Researcher: The target is a kinesin light chain from Craspedostauros australis, possibly just one domain of it. The binder is a 92-residue minibinder.

Target sequence: MGHDHPRVIATLDNLGYSYSKGKNYQQALSCYREMLTAQISNNNNTFTQECCVTLQKQNYMHIKLRDIDGAIDHTKRALAMLYATANQEQQQQHGSSAFSSASSTTTASTTSSNSNSNPVLETTEQILSDLLLKRIKKQRSKKGCGKGCF

Starting binder: SSEELREALLEIAEFYFENNNRARALSIIQRLMMKYLADDDDDDGYLSESEKNSLKQMFKDARNGGLTKSEFREIIEEFIEFVREIERERKQ

Backbone model:
């Protein structure tokens, strides 16, 4: 099974879609979670653009299950993974001593990793922002029995 | 409401402070505040050029601000007060 990752990924995608159409959102979520795990493993534990697409499918299932906090949590975990990767790249670019010693205060004015846009990172941050905004609107809806219910 | 926004900003700060990545926290906060202010329901969700410039300056100042969790929370309170001022102006 491990050496057939593309086939497993495609099968999980189709199965998740089918479950979603049948309104079996928990089963669809399980498929997309396995799919994301396989995608990350197939990409040397790197969160890629295709992972972002799968994450959004996963988050849609969470929303249908009324578990937006679960979607936010998973998106935060994806960001933690992306940050761990970015930190390693920064360390490699600067060499050892400049980064590890006095340069640890680096104010990383170098921030080259920050200014050199990582599109996967920016997309994932945007996903988090959208989820947080959706949660804010949902909380408005719960409190709003109309404008006069404050 | 601005209270729910405040809670979301504090959540972002906690997450990114634990990951020692204050600059990314400010980036996420900026995106969320811009979307919140632009997505006001039946009010004019449009930010004026003056409001956009003020917000941009606030984020620049925040990037140069203090690094403690308490200092970061104070920055978030400034952002929330800015949002509340805009919401008051939209009500007239």
């Amino acid at each position: 099974m491990g050496h057939d990752h593309p086939r497993v990924i495609a099968t999980l995608d189709n199965l998740g879609y089918s479950y979603s159409k049948g309104k079996n959102y928990q089963q669809a979520l399980s498929c997309y979670r396995e799919m994301l795990t396989a995608q990350i493993s197939n990409n040397n534990n790197t969160f890629t653009q295709e992972c972002c697409v799968t994450l959004q499918k996963q988050n849609y299932m969470h929303i249908k299950l009324r578990d937006i906090d679960g979607a936010i949590d998973h998106t935060k975990r994806a960001l933690a993974m992306l940050y761990a990767t970015a930190n390693q790249e920064q360390q490699q670019q600067h060499g050892s001593s400049a980064f590890s010693s006095a340069s640890s205060t680096t104010t990383a004015s170098t921030t080259s990793s920050n200014s050199n846009s990582n599109p996967v990172l920016e997309t994932t941050e945007q996903i988090l922002s959208d989820l947080l905004l959706k949660r804010i609107k949902k909380q408005r809806s719960k409190k709003g029995c109309g404008k006069g219910c404050f | 409401s601005s209270e729910e926004l405040r809670e979301a900003l504090l959540e972002i700060a906690e997450f990114y402070f634990e990951n020692n990545n204050r600059a990314r926290a400010l980036s996420i906060i900026q995106r969320l505040m811009m979307k919140y202010l632009a997505d006001d329901d039946d009010d004019d969700g449009y930010l004026s050029e003056s409001e956009k410039n003020s917000l941009k300056q606030m984020f620049k100042d925040a990037r140069n601000g203090g690094l403690t969790k308490s200092e970061f929370r104070e920055i978030i309170e400034e952002f929330i007060e800015f949002v509340r001022e805009i919401e008051r102006e939209r009500k007239q």

What is the site like?

Modeller: It is a helical surface where the target's hydrophobic L79, Y83, L132, L133 and I136 lie among charged residues such as K76, E125, D130 and R135. The binder meets it mainly with its first two helices. All structures and outcomes here are computed, not measured in an assay.

Researcher: The binder's R24, in helix 2, lies against the target's Y83 and L121 and forms a salt bridge with E125. Where does R24F stand against the starting design in predicted binding?

Modeller: Far behind, with no reliable placement on the target. Phenylalanine keeps a greasy surface but cannot pair with E125, so the charge probably matters here.

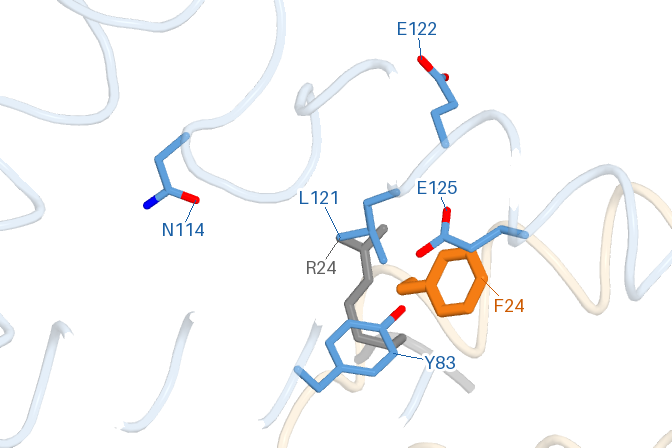
R24F near the target's Y83, L121 and E125, with the old side chain gray, the new one orange and target residues blue. In every panel, a dashed line is a polar contact in that particular model; the text follows the consensus of the predictions, so the two can differ.

Researcher: K35, also in the binder's helix 2, pairs with the target's D130. Is K35H predicted to bind more tightly?

Modeller: No, much more weakly, and its position is uncertain. Histidine's short, mostly neutral ring may fit this spot poorly, but the contacts don't establish the cause.

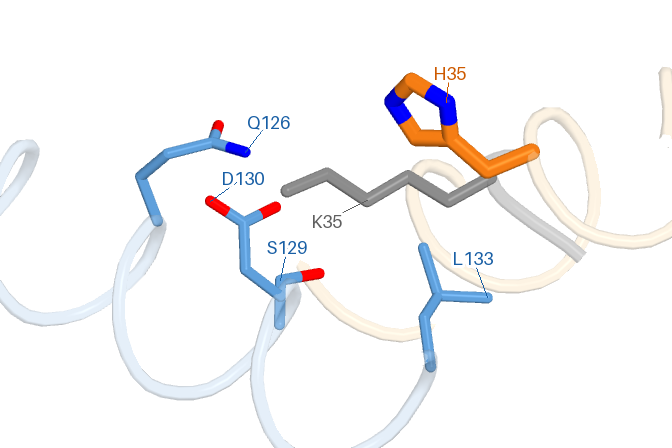
K35H beside the target's S129, D130 and L133.

Researcher: In helix 1, the binder's E11 rests against the target's K76 and forms salt bridges with it and R135. Is E11Q expected to bind less well?

Modeller: Yes, far less well, with no dependable binding geometry. Glutamine has nearly glutamate's shape without its charge, which suggests that this basic patch needs an acid.

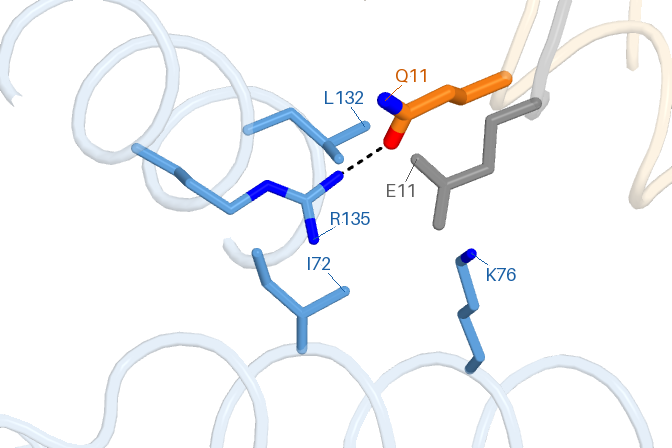
E11Q with the target's K76 and R135.

Researcher: E11V/R24Q/I28L/R31T revisits the binder's E11 and R24. It also changes I28, which leans on the target's E125, and R31, which skims E122, E125, Q126 and S129. Does it hurt predicted binding?

Modeller: Yes, badly, and the complex is poorly defined. Losing the charges at 11 and 24 is a plausible cause, though these changes cannot be judged separately.

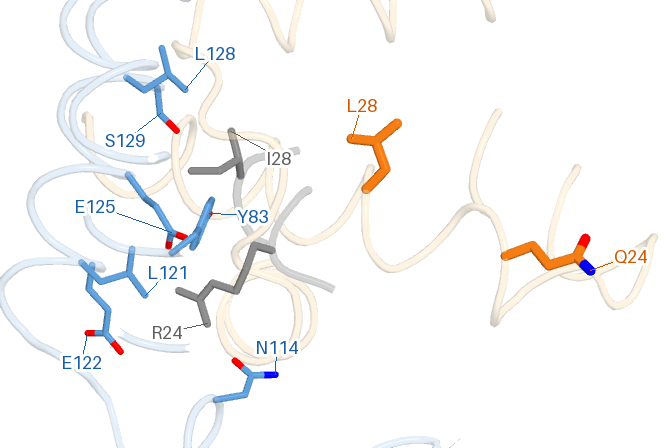
R24Q and I28L, laid onto the earlier design's pose, near the target's Y83, E122 and E125.

Researcher: Besides E11, E4Y/E11N/L32F/Y36L alters the binder's E4, which contacts the target's I136 and Q139 and pairs with K143; L32, against L132 and L133; and Y36, against L133 and I136. Can it be regarded as beneficial in the predictions?

Modeller: No, it is strongly detrimental, leaving no trustworthy pose. Neutralizing E11 could suffice, although reshaping the hydrophobic contacts may contribute. The starting binder remains the working design.

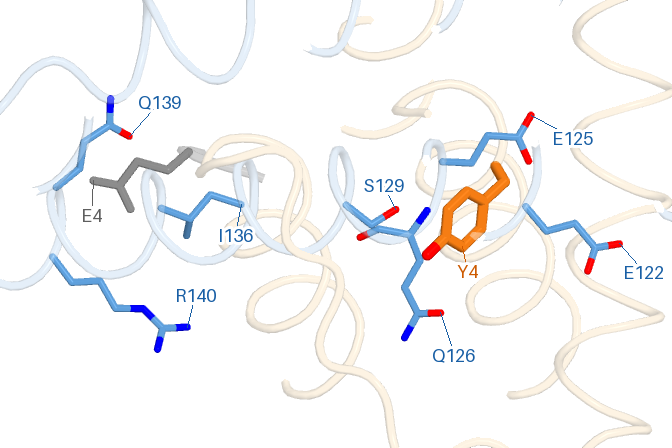
E4Y, laid onto the earlier design's pose, near the target's I136, Q139 and R140.

Researcher: E4P changes only that glutamate by the target's I136, Q139 and K143, near the start of helix 1. Where do the predictions put it?

Modeller: Ahead, and it becomes the working design. Proline keeps the I136 and Q139 contacts and gives up the K143 bridge, while the binder's Y36 gains contact with the target's R140. Proline is often comfortable in a helix's first turn and may steady this end of the binder.

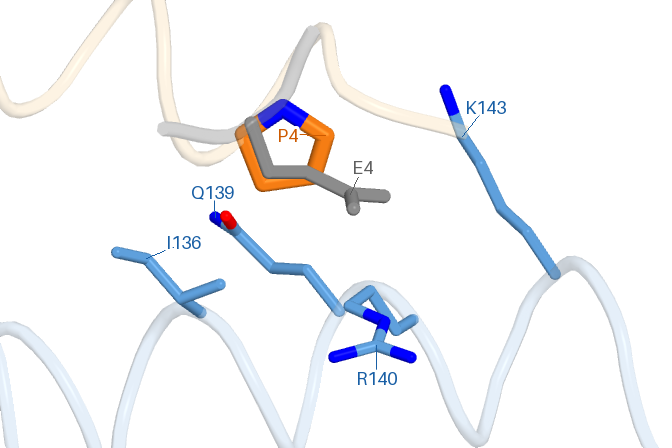
E4P beside the target's I136, Q139, R140 and K143.

Researcher: The binder's N21, in the loop between helices 1 and 2, touches the target's Y83. Is N21A modelled to bind more tightly than the working design?

Modeller: Yes, more tightly, so N21A joins E4P in the working design. Alanine still touches Y83. A methyl group may suit the aromatic ring better than a polar amide that must shed water.

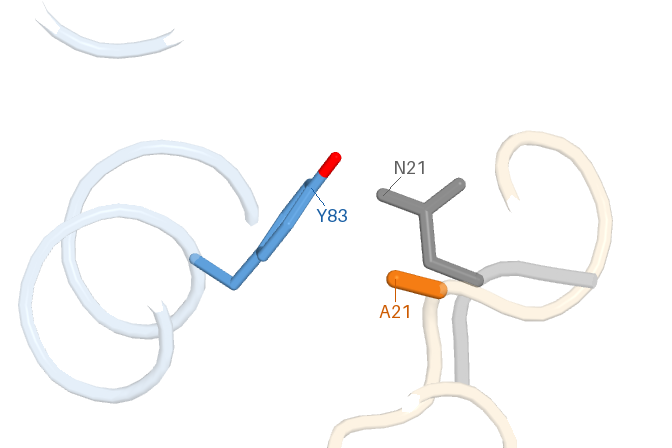
N21A next to the target's Y83.

Researcher: Consider F15L/R31Q/L32R/Y36R. The binder's F15 sits against the target's K76, L79 and A80, while R31 brushes the stretch from E122 to S129. L32 now meets L132, L133 and I136, and Y36 meets I136 and R140. Is this candidate predicted to bind less well?

Modeller: Yes, by a wide margin, with no clear docking. Arginines would bring charge onto a hydrophobic patch and close to R140, a likely liability, but no individual change can be blamed.

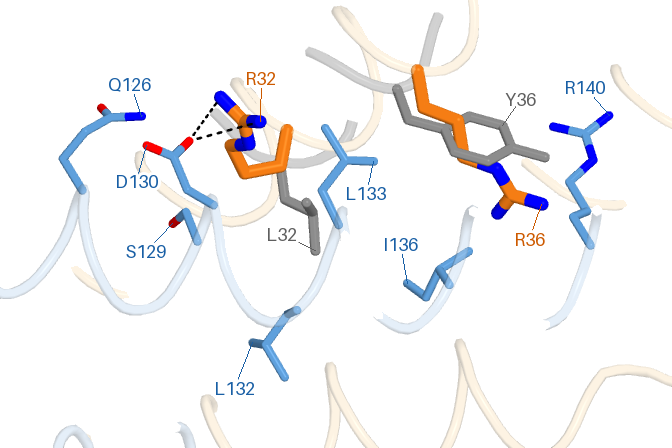
L32R and Y36R near the target's L132, L133, I136 and R140.

Researcher: E11A/F15M/N20Y/I28T alters the binder's E11 and F15, both by the target's K76, along with I28 by E125 and the loop residue N20, which grazes N87. Does it hurt computed binding?

Modeller: Yes, severely. A11 loses its salt bridges and only brushes K76, M15 keeps K76 and L79 but loses A80, T28 just reaches E125 and S129, and Y20 still grazes N87. Elsewhere, the binder's A8 gains contact with L132, N19 touches Y83, and Y16 hydrogen-bonds to Y83. These apparently cannot offset the losses, among which the missing acid is again a suspect.

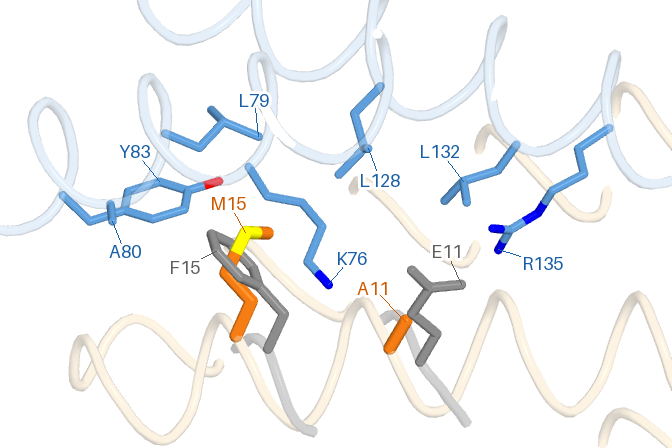
F15M and E11A with the target's K76, L79, A80 and R135.

Researcher: S2, at the binder's N-terminus, has no lasting contact with the target. Can S2L be considered beneficial for predicted engagement?

Modeller: No, it is inconsequential and is not kept. Leucine only skims the target's R140, which also gains a backbone hydrogen bond from the binder's S1 and contact with P4. The binder's R24 leaves Y83 and picks up a bridge to E122. The leucine is probably too peripheral to bury much surface.

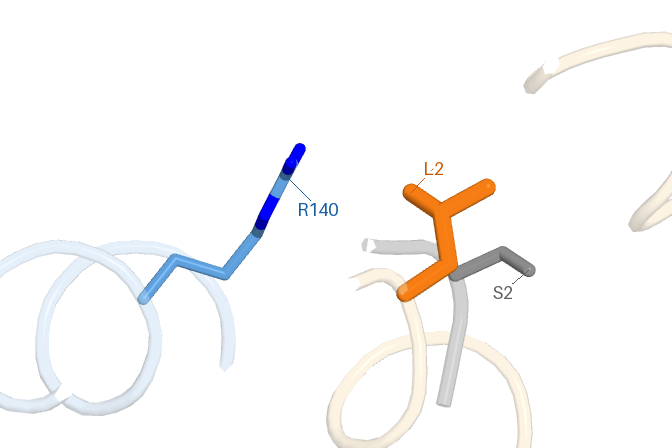
S2L near the target's R140.

Researcher: In the working design, K35 pairs with the target's D130 and lies along L133. Where does K35L stand in predicted binding?

Modeller: About level, so lysine stays. Leucine makes only glancing contact with S129, D130 and L133, and the binder's N19 gains contact with Y83. The D130 bridge therefore looks dispensable here, and its loss alone is unlikely to explain K35H. An aliphatic chain may simply fit better than histidine's polar ring.

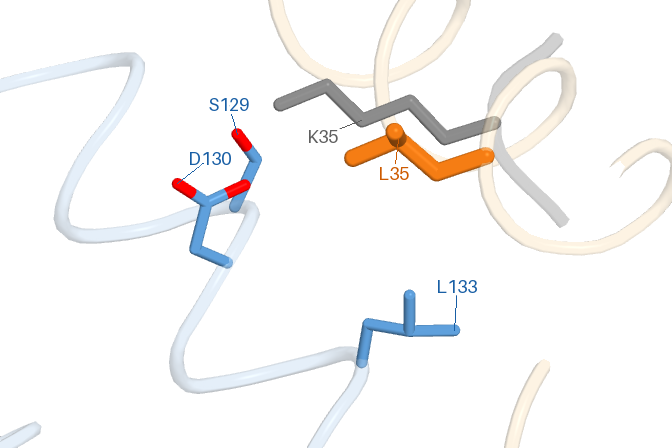
K35L near the target's S129, D130 and L133, with the old binder laid onto the new pose.

Researcher: The binder's A8, in helix 1, sits against the target's I136. Is A8I expected to bind more tightly?

Modeller: No, far more weakly. Isoleucine reaches L132, R135 and I136, but the binder's P4 and L32 both lose I136. The branched side chain seems to act as a wedge, making its own contacts at its neighbours' expense.

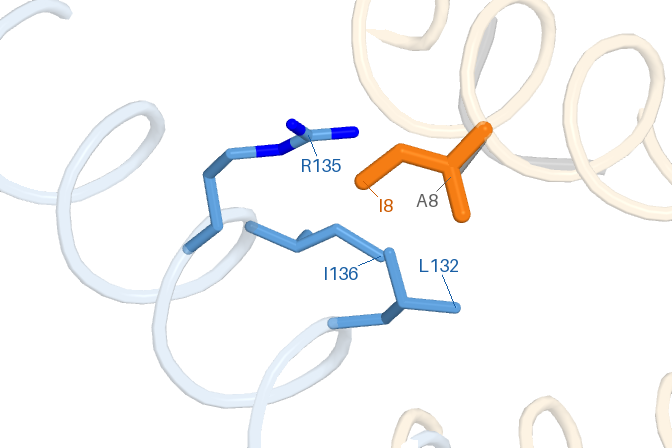
A8I by the target's L132, R135 and I136, with the old binder laid onto the new pose.

Researcher: L32H changes just the binder's leucine that nestles among the target's L132, L133 and I136. Is it predicted to bind less well?

Modeller: Yes, much less well, and no convincing pose emerges. Burying a polar ring among aliphatic side chains is probably costly. Candidates containing phenylalanine or arginine here also fared poorly, though alongside other changes.

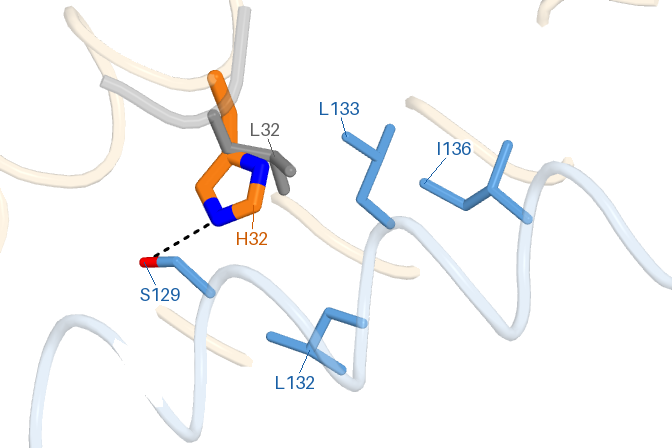
L32H with the target's S129, L132, L133 and I136.

Researcher: Take S1Y/R24W/Y36L/D40W. The binder's S1 grazes the target's R140, R24 touches Y83 and pairs with E125, Y36 contacts I136 and R140, and D40, in a loop, has no steady partner. Does this hurt modelled binding?

Modeller: Yes, heavily, and its placement is unreliable. As with R24F, an aromatic ring displaces the charge facing E125. That could account for the result, but the other changes may share in it.

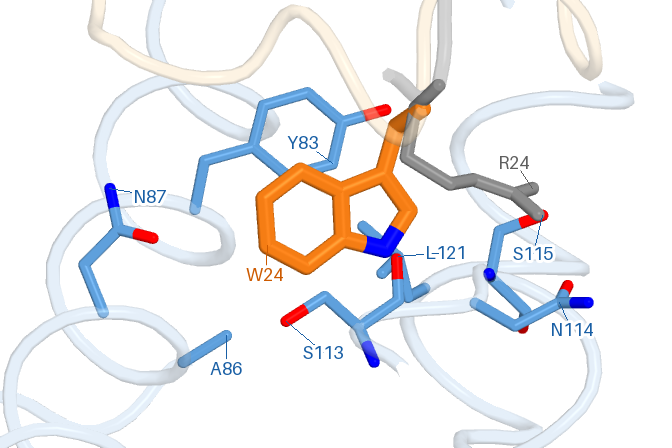
R24W near the target's Y83, N87 and L121.

Researcher: D40Y alters only that loop aspartate with no steady target contact. Can it be called beneficial in the predictions?

Modeller: No, it makes essentially no difference and is not carried forward. Tyrosine brushes the target's R140, and the binder's I28 gains contact with L128. The ring probably stays too exposed to add much.

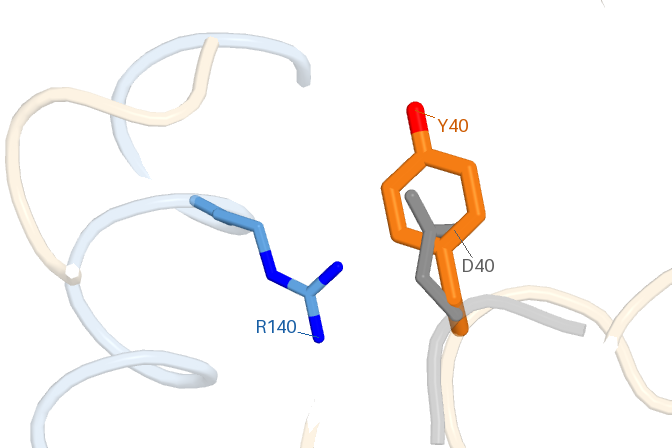
D40Y near the target's R140.

Researcher: L9F/D43R/S50E/I75S changes the binder's helix 1, the loop after helix 2, helix 3 and helix 4, respectively. None of the old residues consistently touches the target. Where does this candidate stand in predicted binding?

Modeller: Ahead of the working design, so the whole set is kept. The new residues make no steady target contact either, so contacts don't explain the gain. An effect on the binder's own fold is possible, and no single change can take the credit.

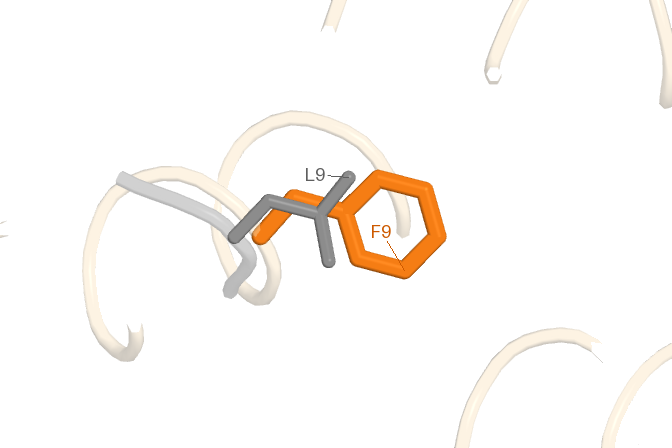
L9F, with no target residue close enough to be drawn.

Researcher: Which design is best overall?

Modeller: That one, carrying E4P/L9F/N21A/D43R/S50E/I75S. It is predicted to bind far better than the start, with a confidently modelled interface.

Final binder: SSEPLREAFLEIAEFYFENNARARALSIIQRLMMKYLADDDDRDGYLSEEEKNSLKQMFKDARNGGLTKSEFRESIEEFIEFVREIERERKQ

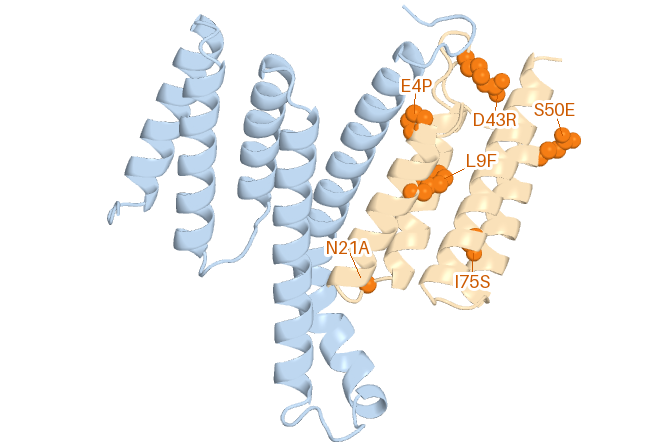
The whole final complex, with the target pale blue, the binder pale orange and side chains that differ from the start as orange spheres.

Researcher: What does this target want from a binder?

Modeller: The predictions favor hydrophobic contacts flanked by matched charges. Single changes support an acid at binder position 11 for the target's K76 and R135, arginine at 24 for E125, and leucine at 32 for L132, L133 and I136. They also favor compact residues: proline at 4 and alanine at 8 against I136, and alanine at 21 against Y83.

The final model also places the binder's I12 against the target's L132, F15 against K76, L79 and A80, Y16 against Y83, I28 against E125, and Y36 against L133, I136 and R140. The binder's R31, K35 and D39 pair with E122, D130 and K137, respectively. Of these binder positions, only 35 is changed alone, and it tolerates leucine.

The predictions argue against neutralizing 11 or 24, adding bulk at 8, or placing histidine at 32 or 35. Larger side chains at the peripheral positions 2 and 40 bring no computed benefit.